The target is bacterial urease subunit gamma.

Target sequence: MYLTNEEKEKLLLWLAGKMAKERKEKGLKLNYPEAIAYICYEVIEAVRAGCSYEEAVKTVETALRKEDVIEGVEDMIEDIQIELTFEDGTK

Starting minibinder sequence: SASNLSEPEAIALGIAGQIIRAFVRIARERRVPEVSEEELEALEEFAERLIEIAEEWKRENGQ

Here is the predicted structure of the unmutated complex.
């Protein structure tokens, strides 16, 4: 299979996100990498649908609920969302 | 270099990279036992590649 570097990265994100989505739909709690993969997938879809940066950052907060993830992941997601909200001051 | 990414795709990859990079930083800081340092290094490299794709797109398209 021959893909550009950009196409390879998109495929990796899409595959990781779809696998995490499938696990969530089966009622399995997502671990840390799976939750991040799912959130990335949802953010990508939101931006492609025309969402602003602010709306995409809000997707980080809303894509997963506490019951969707293992212990500790919800707090991680909250801190990621806060960090992205303060991007002007954190980079 | 010419890229076949659309603007929404480039923005999305950049945001995804920022999410993953933030995850790596926080996971290291908290010493999350479920993710090894080898996994964090791989995720960090991946995030950096995604961010660079978005930045290169911006340079080529006057962002």
């Amino acid at each position: 299979m021959y893909l550009t570097n950009e196409e390879k990265e998109k495929l990796l994100l899409w595959l990781a996100g779809k696998m995490a989505k499938e696990r969530k739909e089966k009622g399995l709690k997502l671990n840390y990498p799976e939750a991040i993969a799912y959130i990335c997938y949802e953010v990508i879809e939101a931006v492609r649908a025309g969402c602003s940066y602010e709306e995409a950052v809000k997707t980080v907060e809303t894509a997963l609920r506490k019951e969707d993830v293992i212990e500790g992941v919800e707090d991680m997601i909250e801190d990621i969302q806060i960090e992205l909200t303060f991007e002007d001051g954190t980079k | 270099s010419a890229s076949n990414l659309s603007e929404p795709e480039a923005i999305a990859l950049g945001i995804a990279g920022q999410i993953i990079r933030a995850f790596v930083r926080i996971a290291r800081e908290r010493r999350v036992p479920e993710v090894s340092e080898e996994e964090l290094e791989a995720l960090e490299e991946f995030a950096e590649r995604l961010i660079e794709i978005a930045e290169e797109w911006k340079r080529e398209n006057g962002q």

Every structure and binding effect described here is a computational prediction, not a measurement.

Q: The starting binder serves as the template. Is predicted binding tighter or looser after mutating its isoleucine 19 to leucine and arginine 30 to leucine?

A: Much looser. On the binder's first helix, Leu19 keeps the target's Cys40 and Val60 but trades Val43 for Ile39 and Leu84. Uncharged Leu30 loses the salt bridge to the target's Asp79. Either mutation could be responsible.

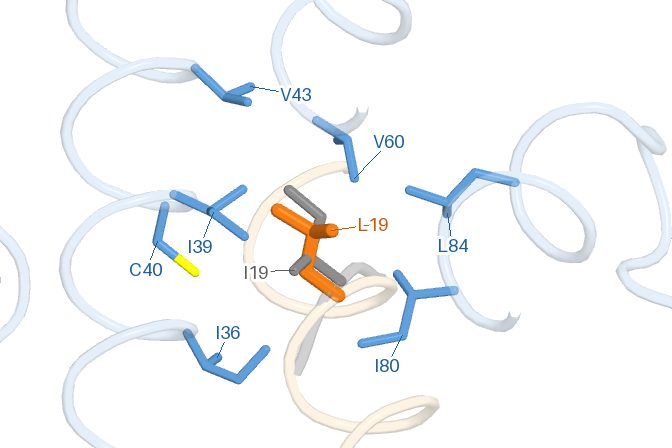
Isoleucine 19 to leucine near the target's Cys40, Val43 and Val60, with the old side chain gray, the new one orange and target residues blue. In every panel, a dashed line is a polar contact in that particular model; the text goes by what most predictions agree on, which may be fewer bonds.

Q: Assuming a design with arginine 30 to glutamine, arginine 49 to lysine and isoleucine 53 to leucine were built, would it be expected to outbind the template?

A: Probably not; they'd be even. Gln30 replaces the salt bridge to the target's Asp79 with a hydrogen bond. On the second helix, Lys49 touches the target's Glu9 without bridging to it, and Leu53 keeps Glu9 but loses Glu6. Neither salt bridge seems essential.

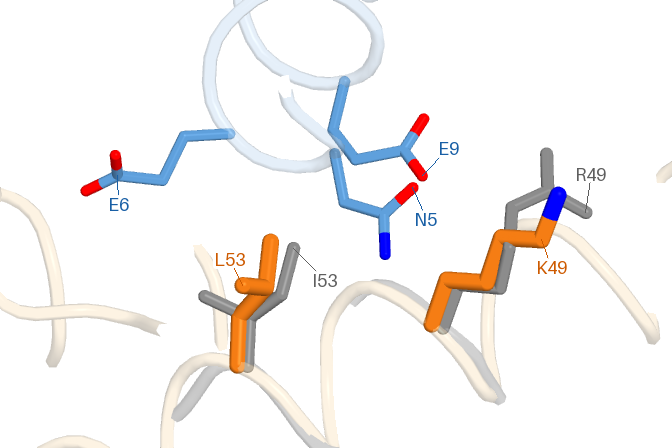
Isoleucine 53 to leucine and arginine 49 to lysine beside the target's Glu6 and Glu9.

Q: Do leucine 5 to tyrosine, alanine 27 to glutamate and arginine 49 to phenylalanine render the binder less effective in the model?

A: Yes, far less effective. In the opening loop, Tyr5 shifts from the target's Glu6 to Lys10. Glu27 only grazes the target's Tyr32, and Phe49 rests against its Glu9 with no salt bridge. Aromatic rings may suit this charged patch poorly, though no mutation is tested alone.

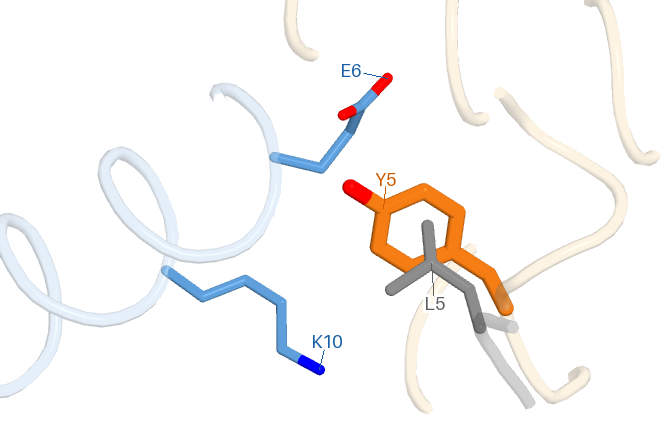
Leucine 5 to tyrosine beside the target's Glu6 and Lys10.

Q: Is the design with leucine 5 to arginine and glutamine 18 to valine a poorer predicted binder than the template?

A: Yes, a poorer binder. Arg5 turns a packing contact with the target's Glu6 into a salt bridge, and Val18 meets the target's Leu84 and Glu87, where glutamine hardly made contact. These apparent gains leave the decline unexplained, although binder Glu34 and Ile53 each lose a contact.

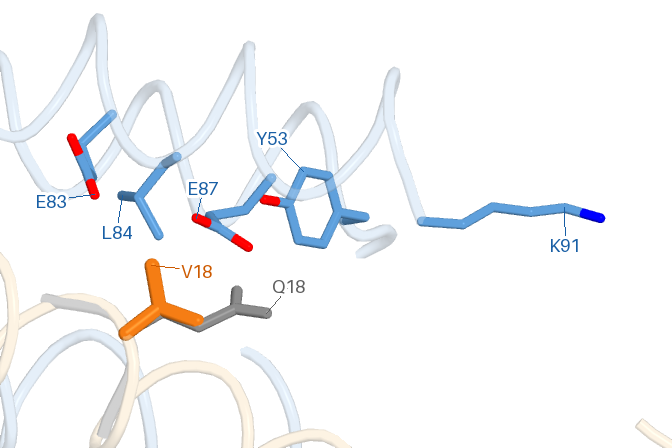
Glutamine 18 to valine near the target's Tyr53, Leu84 and Glu87.

Q: Assume glutamate 9 to arginine and phenylalanine 23 to glycine were introduced. Is binding predicted to drop?

A: Yes, it's predicted to drop. Arg9 replaces a salt bridge to the target's Lys10 with a positive charge close to both Lys10 and Arg48. Gly23 gives up the ring that lay against the target's Tyr32, Ile36, Met76 and Ile80, making only a backbone hydrogen bond to Tyr32. Repulsion and lost packing plausibly both contribute.

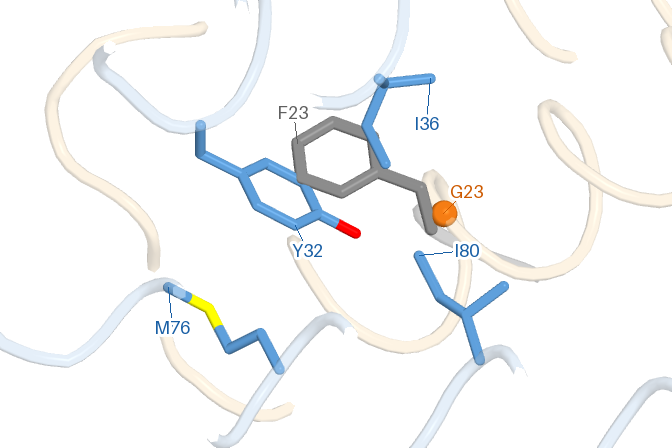
Phenylalanine 23 to glycine among the target's Tyr32, Ile36, Met76 and Ile80.

Q: Tighter or looser predicted binding after glutamate 9 to aspartate and isoleucine 20 to phenylalanine?

A: Neither, really. Asp9 keeps the salt bridge to the target's Lys10 and adds one to Arg48. Phe20 extends beyond the target's Cys40 to Leu13 and Ile36. The extra contacts bring no clear benefit, so the template stays.

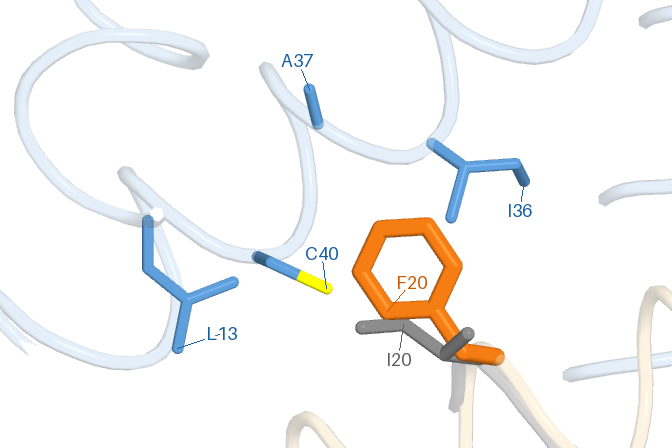
Isoleucine 20 to phenylalanine near the target's Leu13, Ile36 and Cys40.

Q: Assuming a design with glutamate 34 to valine and leucine 50 to glutamine were built, would it beat the template in predicted binding?

A: Probably not; it would fall short. In the connecting loop, Val34 touches the target's Tyr32 as glutamate did. Gln50 hydrogen-bonds to the target's Glu9 but abandons its Leu13, while binder Phe46 loses the target's Leu12. The polar bond may be poor compensation for hydrophobic packing.

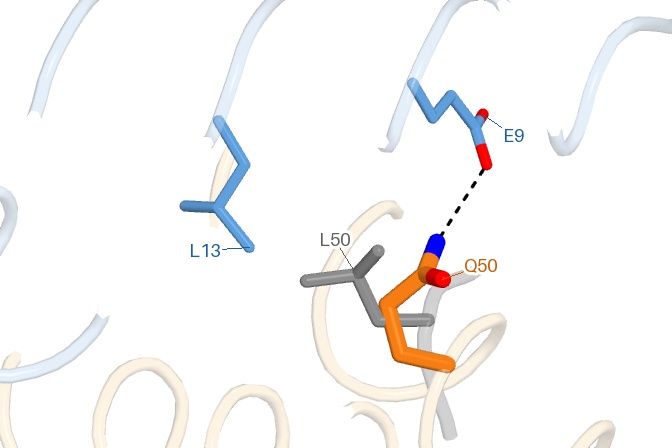
Leucine 50 to glutamine beside the target's Glu9 and Leu13.

Q: Are serine 3 to tyrosine and glutamate 34 to tryptophan expected to render the binder less effective?

A: Yes, much less effective. Ser3 only brushed the target's Glu6, and Tyr3 finds no lasting partner. Trp34 still meets the target's Tyr32, but binder Val32 loses that ring and Phe46 loses the target's Leu12. Bulk in the loops may disturb neighboring contacts.

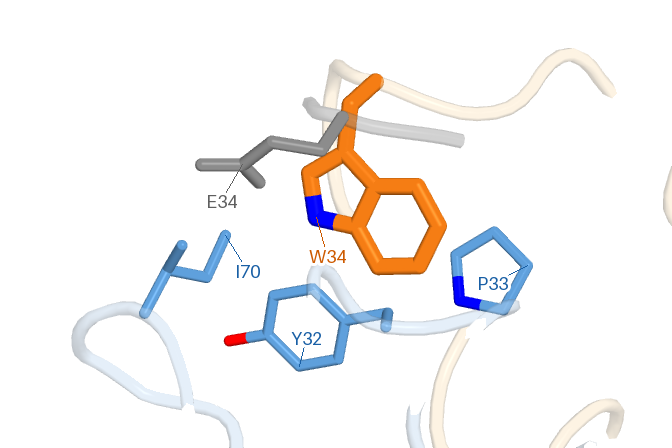
Glutamate 34 to tryptophan near the target's Tyr32, Pro33 and Ile70.

Q: Is the design with alanine 16 to lysine and glutamate 34 to aspartate a poorer modelled binder than the template?

A: Yes, a poorer binder. Lys16 keeps the target's Cys40 and reaches Ile44, bringing a charge onto a nonpolar surface, which is probably costly. Asp34 moves from the target's Tyr32 to Asn31 and Pro33, and binder Glu9 loses its salt bridge.

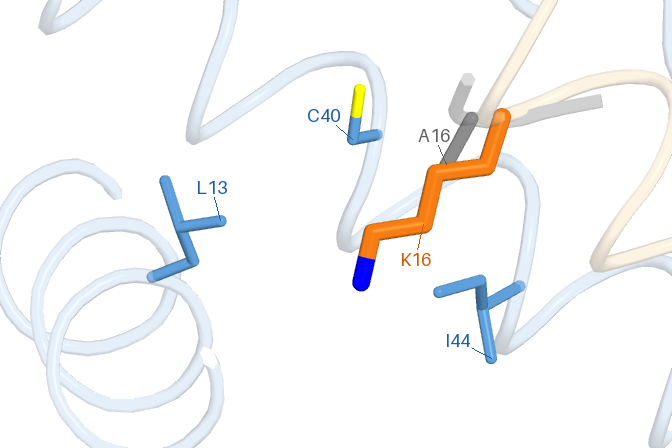
Alanine 16 to lysine near the target's Leu13, Cys40 and Ile44.

Q: Assume glutamate 9 to aspartate, isoleucine 15 to leucine and leucine 43 to phenylalanine were introduced. Is binding predicted to drop?

A: No, it's predicted to rise, and this design becomes the template. Asp9 again bridges to the target's Lys10 and Arg48. Leu15 keeps the target's Val43 and Tyr53 and adds Val57 and Leu84. Phe43 reaches the target's Pro33, where leucine had no stable contact. Since Asp9 appeared earlier in a level design, the added hydrophobic packing is the likelier cause.

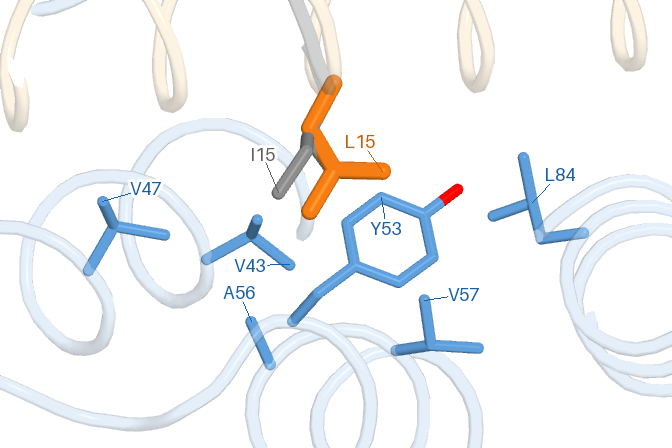
Isoleucine 15 to leucine among the target's Val43, Tyr53, Val57 and Leu84.

Q: Tighter or looser predicted binding after leucine 15 to phenylalanine and phenylalanine 23 to glutamine?

A: Much looser. Phe15 retains the target's Val43 and Tyr53 but exchanges Val57 and Leu84 for Ala56. Gln23 keeps the target's Tyr32 and Ile36, swaps Met76 for Ile80 and makes a backbone hydrogen bond to Tyr32. The ring may fit position 15 badly, and polar glutamine may be a poor substitute on the oily patch facing position 23.

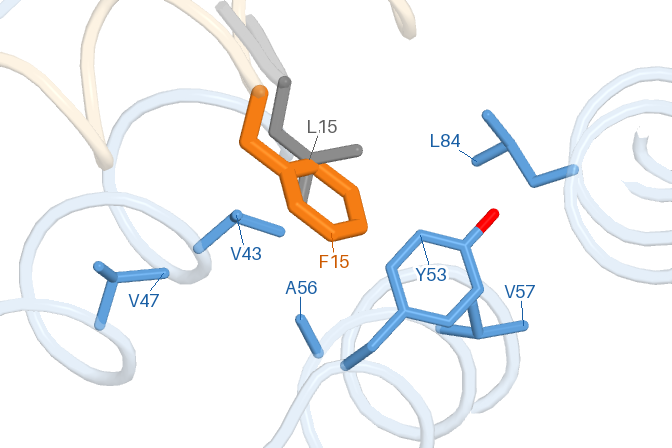
Leucine 15 to phenylalanine near the target's Val43, Tyr53 and Ala56.

Q: Assuming a design with isoleucine 20 to valine and lysine 58 to phenylalanine were built, would it be expected to outbind the template?

A: Probably not; they'd be even. Shorter Val20 only skims the target's Cys40, which isoleucine rested against, and neither residue at position 58 engages the target steadily. Position 20 appears to tolerate several hydrophobic sizes.

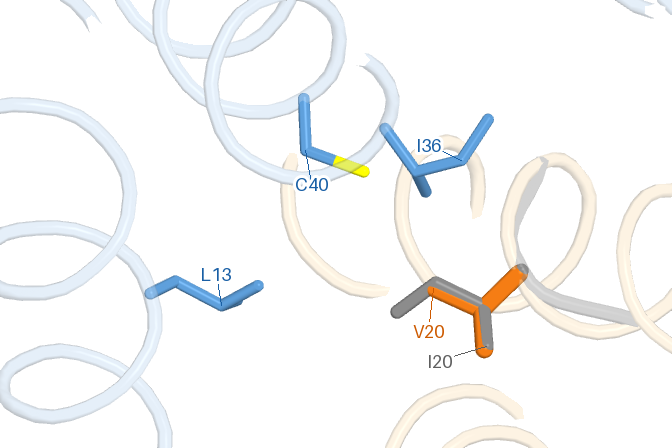
Isoleucine 20 to valine near the target's Ile36 and Cys40.

Q: Do serine 1 to asparagine and alanine 16 to phenylalanine render the binder less effective in the model?

A: Yes, far less effective. Asn1, like serine, scarcely meets the target's Glu6. Phe16 adds the target's Val43 and Ile44 to alanine's partners, Leu13 and Cys40, but binder Ile20 loses Cys40. The ring probably crowds a closely fitting site.

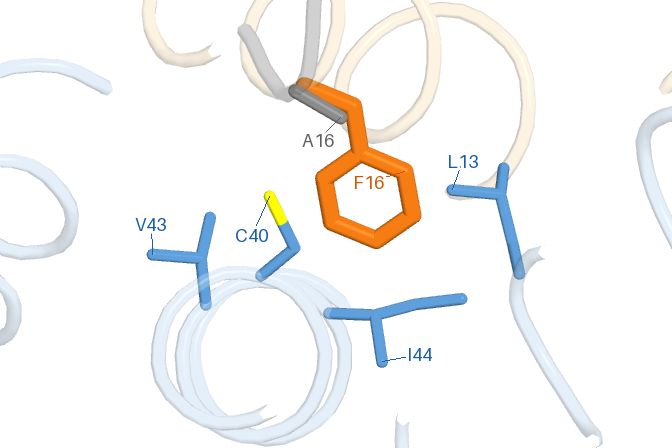
Alanine 16 to phenylalanine among the target's Leu13, Cys40, Val43 and Ile44.

Q: Is the design with aspartate 9 to tryptophan, alanine 16 to serine and glutamate 34 to aspartate a poorer predicted binder than the template?

A: No, an equivalent binder, and the template is kept. Trp9 replaces salt bridges with packing against the target's Lys10, Ile44 and Arg48. Small Ser16 preserves alanine's contacts, while Asp34 lets go of the target's Tyr32 and Ile70. That Asp34 is tolerated here points to Lys16 as the earlier problem.

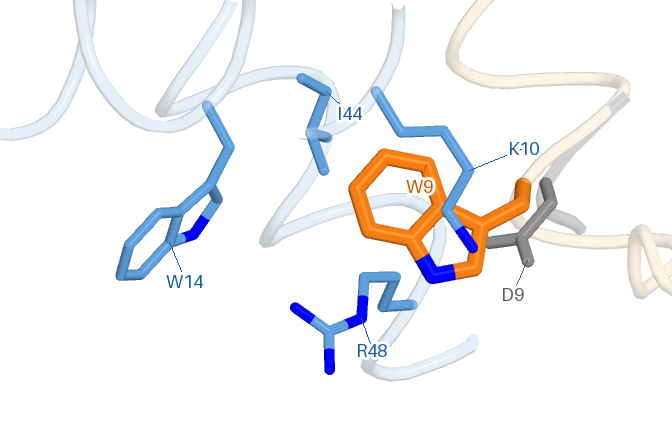
Aspartate 9 to tryptophan near the target's Lys10, Ile44 and Arg48.

Q: Assume aspartate 9 to glutamate and isoleucine 26 to glutamine were introduced. Is binding predicted to drop?

A: No, it's predicted to stay level, leaving the template unchanged. Glu9 bridges to the target's Lys10 but not Arg48. Gln26 keeps the target's Met76 and Ile80, loses Asp79 and hydrogen-bonds to Glu83. This mix of oily and acidic neighbors seems to accept either side chain.

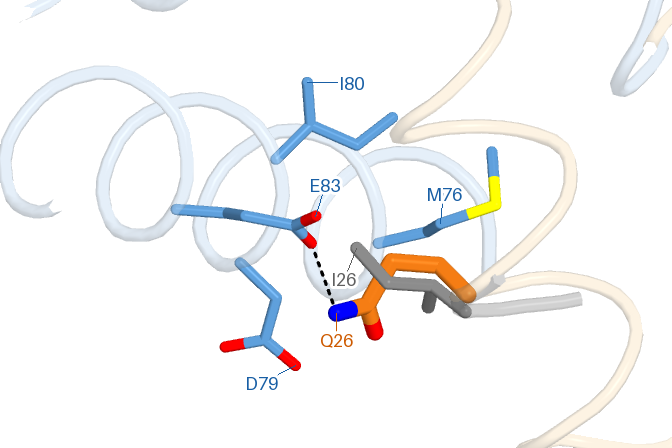
Isoleucine 26 to glutamine among the target's Met76, Asp79, Ile80 and Glu83.

Q: Tighter or looser predicted binding after isoleucine 19 to lysine, arginine 30 to histidine and glutamate 55 to serine?

A: Much looser, and no reliable bound arrangement emerges, so the new contacts are unknown. In the template, Ile19 nestles against the target's Cys40, Val43 and Val60, Arg30 pairs with its Asp79, and Glu55 has no regular partner. Burying lysine's charge at position 19 is the leading suspect.

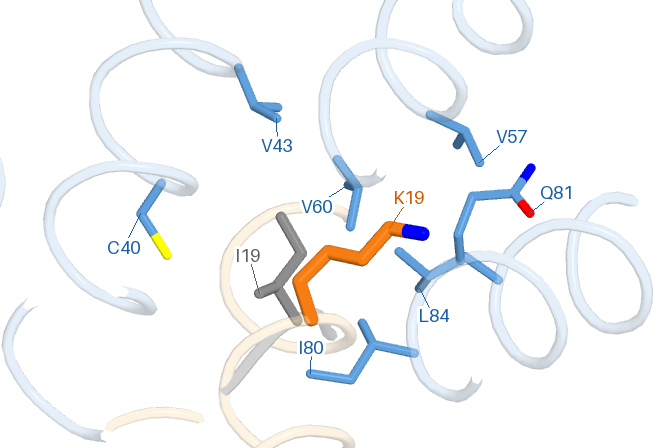
Isoleucine 19 to lysine, laid onto the template's pose, near the target's Cys40, Val43 and Val60.

Q: Assuming a design with alanine 12 to glycine and alanine 22 to serine were built, would it beat the template in predicted binding?

A: Most likely, yes, and it becomes the template. Gly12 gives up most of alanine's contact with the target's Ile44 and Val47. Ser22 keeps the target's Ile80 and adds a hydrogen bond to Glu83. Binder Ala2 and Leu5 engage the target's Glu6, while Asp9 loses its bridge to Arg48. The serine hydroxyl may help, but its effect cannot be separated from glycine's.

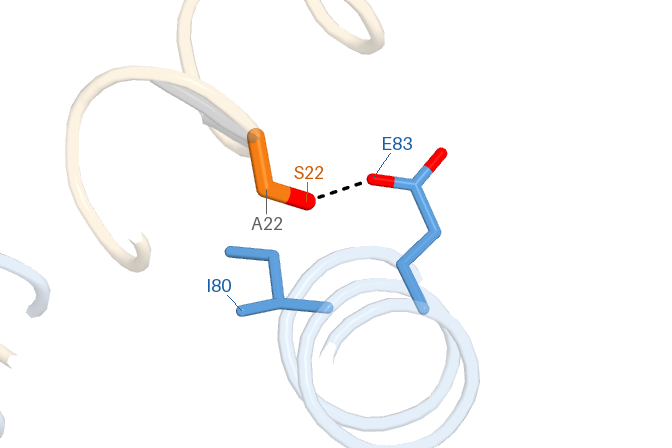
Alanine 22 to serine beside the target's Ile80 and Glu83.

Q: Are leucine 13 to phenylalanine and glutamate 52 to aspartate expected to render the binder less effective?

A: No; equally effective, and the template stays. Phe13 keeps the target's Lys10 and also reaches its Glu9 and Leu13, while position 52 still has no consistent contact. The ring seems to fit without adding anything.

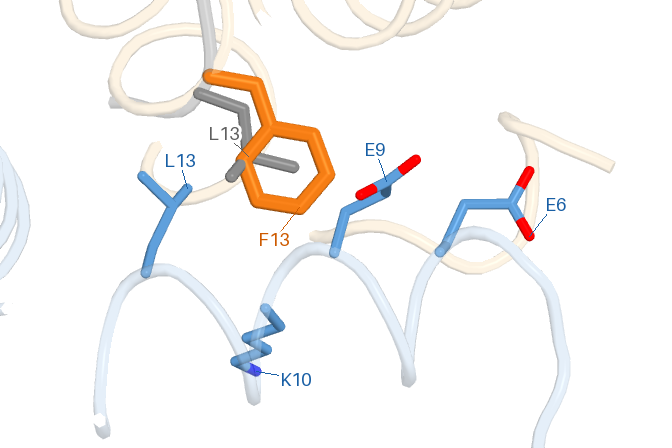
Leucine 13 to phenylalanine near the target's Glu9, Lys10 and Leu13.

Q: Is the design with phenylalanine 46 to tyrosine and isoleucine 53 to valine a poorer predicted binder than the template?

A: Yes, a poorer binder. Tyr46 hydrogen-bonds to the backbone of the target's Glu9 and keeps its Leu13 but loses Leu12. Val53 retains the target's Glu6 but not Glu9, and binder Ala16 and Leu50 both lose the target's Leu13. Thinner hydrophobic packing probably outweighs the new bond.

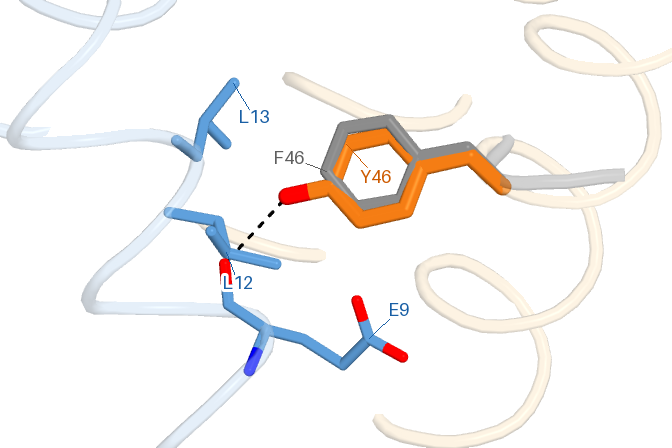
Phenylalanine 46 to tyrosine beside the target's Glu9, Leu12 and Leu13.

The best design overall carries glutamate 9 to aspartate, alanine 12 to glycine, isoleucine 15 to leucine, alanine 22 to serine and leucine 43 to phenylalanine. It is predicted to bind better than the starting binder, with a confidently modelled interface.

Final sequence: SASNLSEPDAIGLGLAGQIIRSFVRIARERRVPEVSEEELEAFEEFAERLIEIAEEWKRENGQ

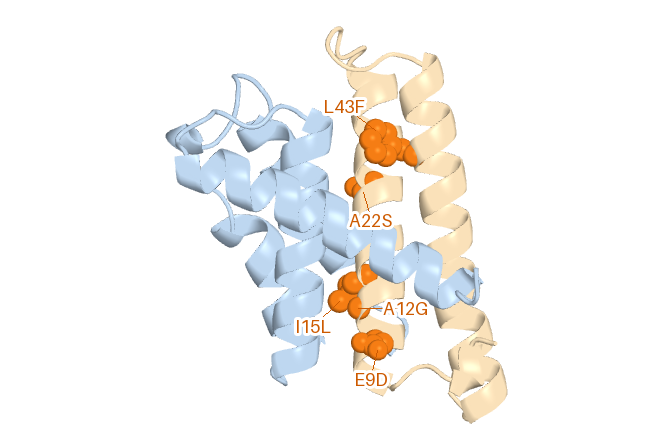
The final complex, with the target pale blue, the binder pale orange and side chains that differ from the start as orange spheres.

The predictions favor a well-fitted hydrophobic face on the binder's first helix: Leu15 against the target's Val43 and Tyr53, Ile19 against Cys40, Val43 and Val60, and Phe23 against Tyr32, Ile36 and Met76. Between them, position 16 appears to need a small residue, alanine or serine. On the second helix, they favor Phe43 on the target's Pro33, with Phe46 and Leu50 covering the patch around its Leu13.

Polar groups suit the margins, with an acid at binder position 9 near the target's Lys10, and hydrogen-bond donors at 22 and 30 facing its Glu83 and Asp79. Positions 9, 13, 20 and 26 allow some variety. Since mutations always come in combination, these preferences are inferences. The predictions argue against charge at 16 or 19, large rings at 15 or 16 or added to the loops, a positive residue at 9, and trading the hydrophobic packing of 23, 46 or 50 for a hydrogen bond.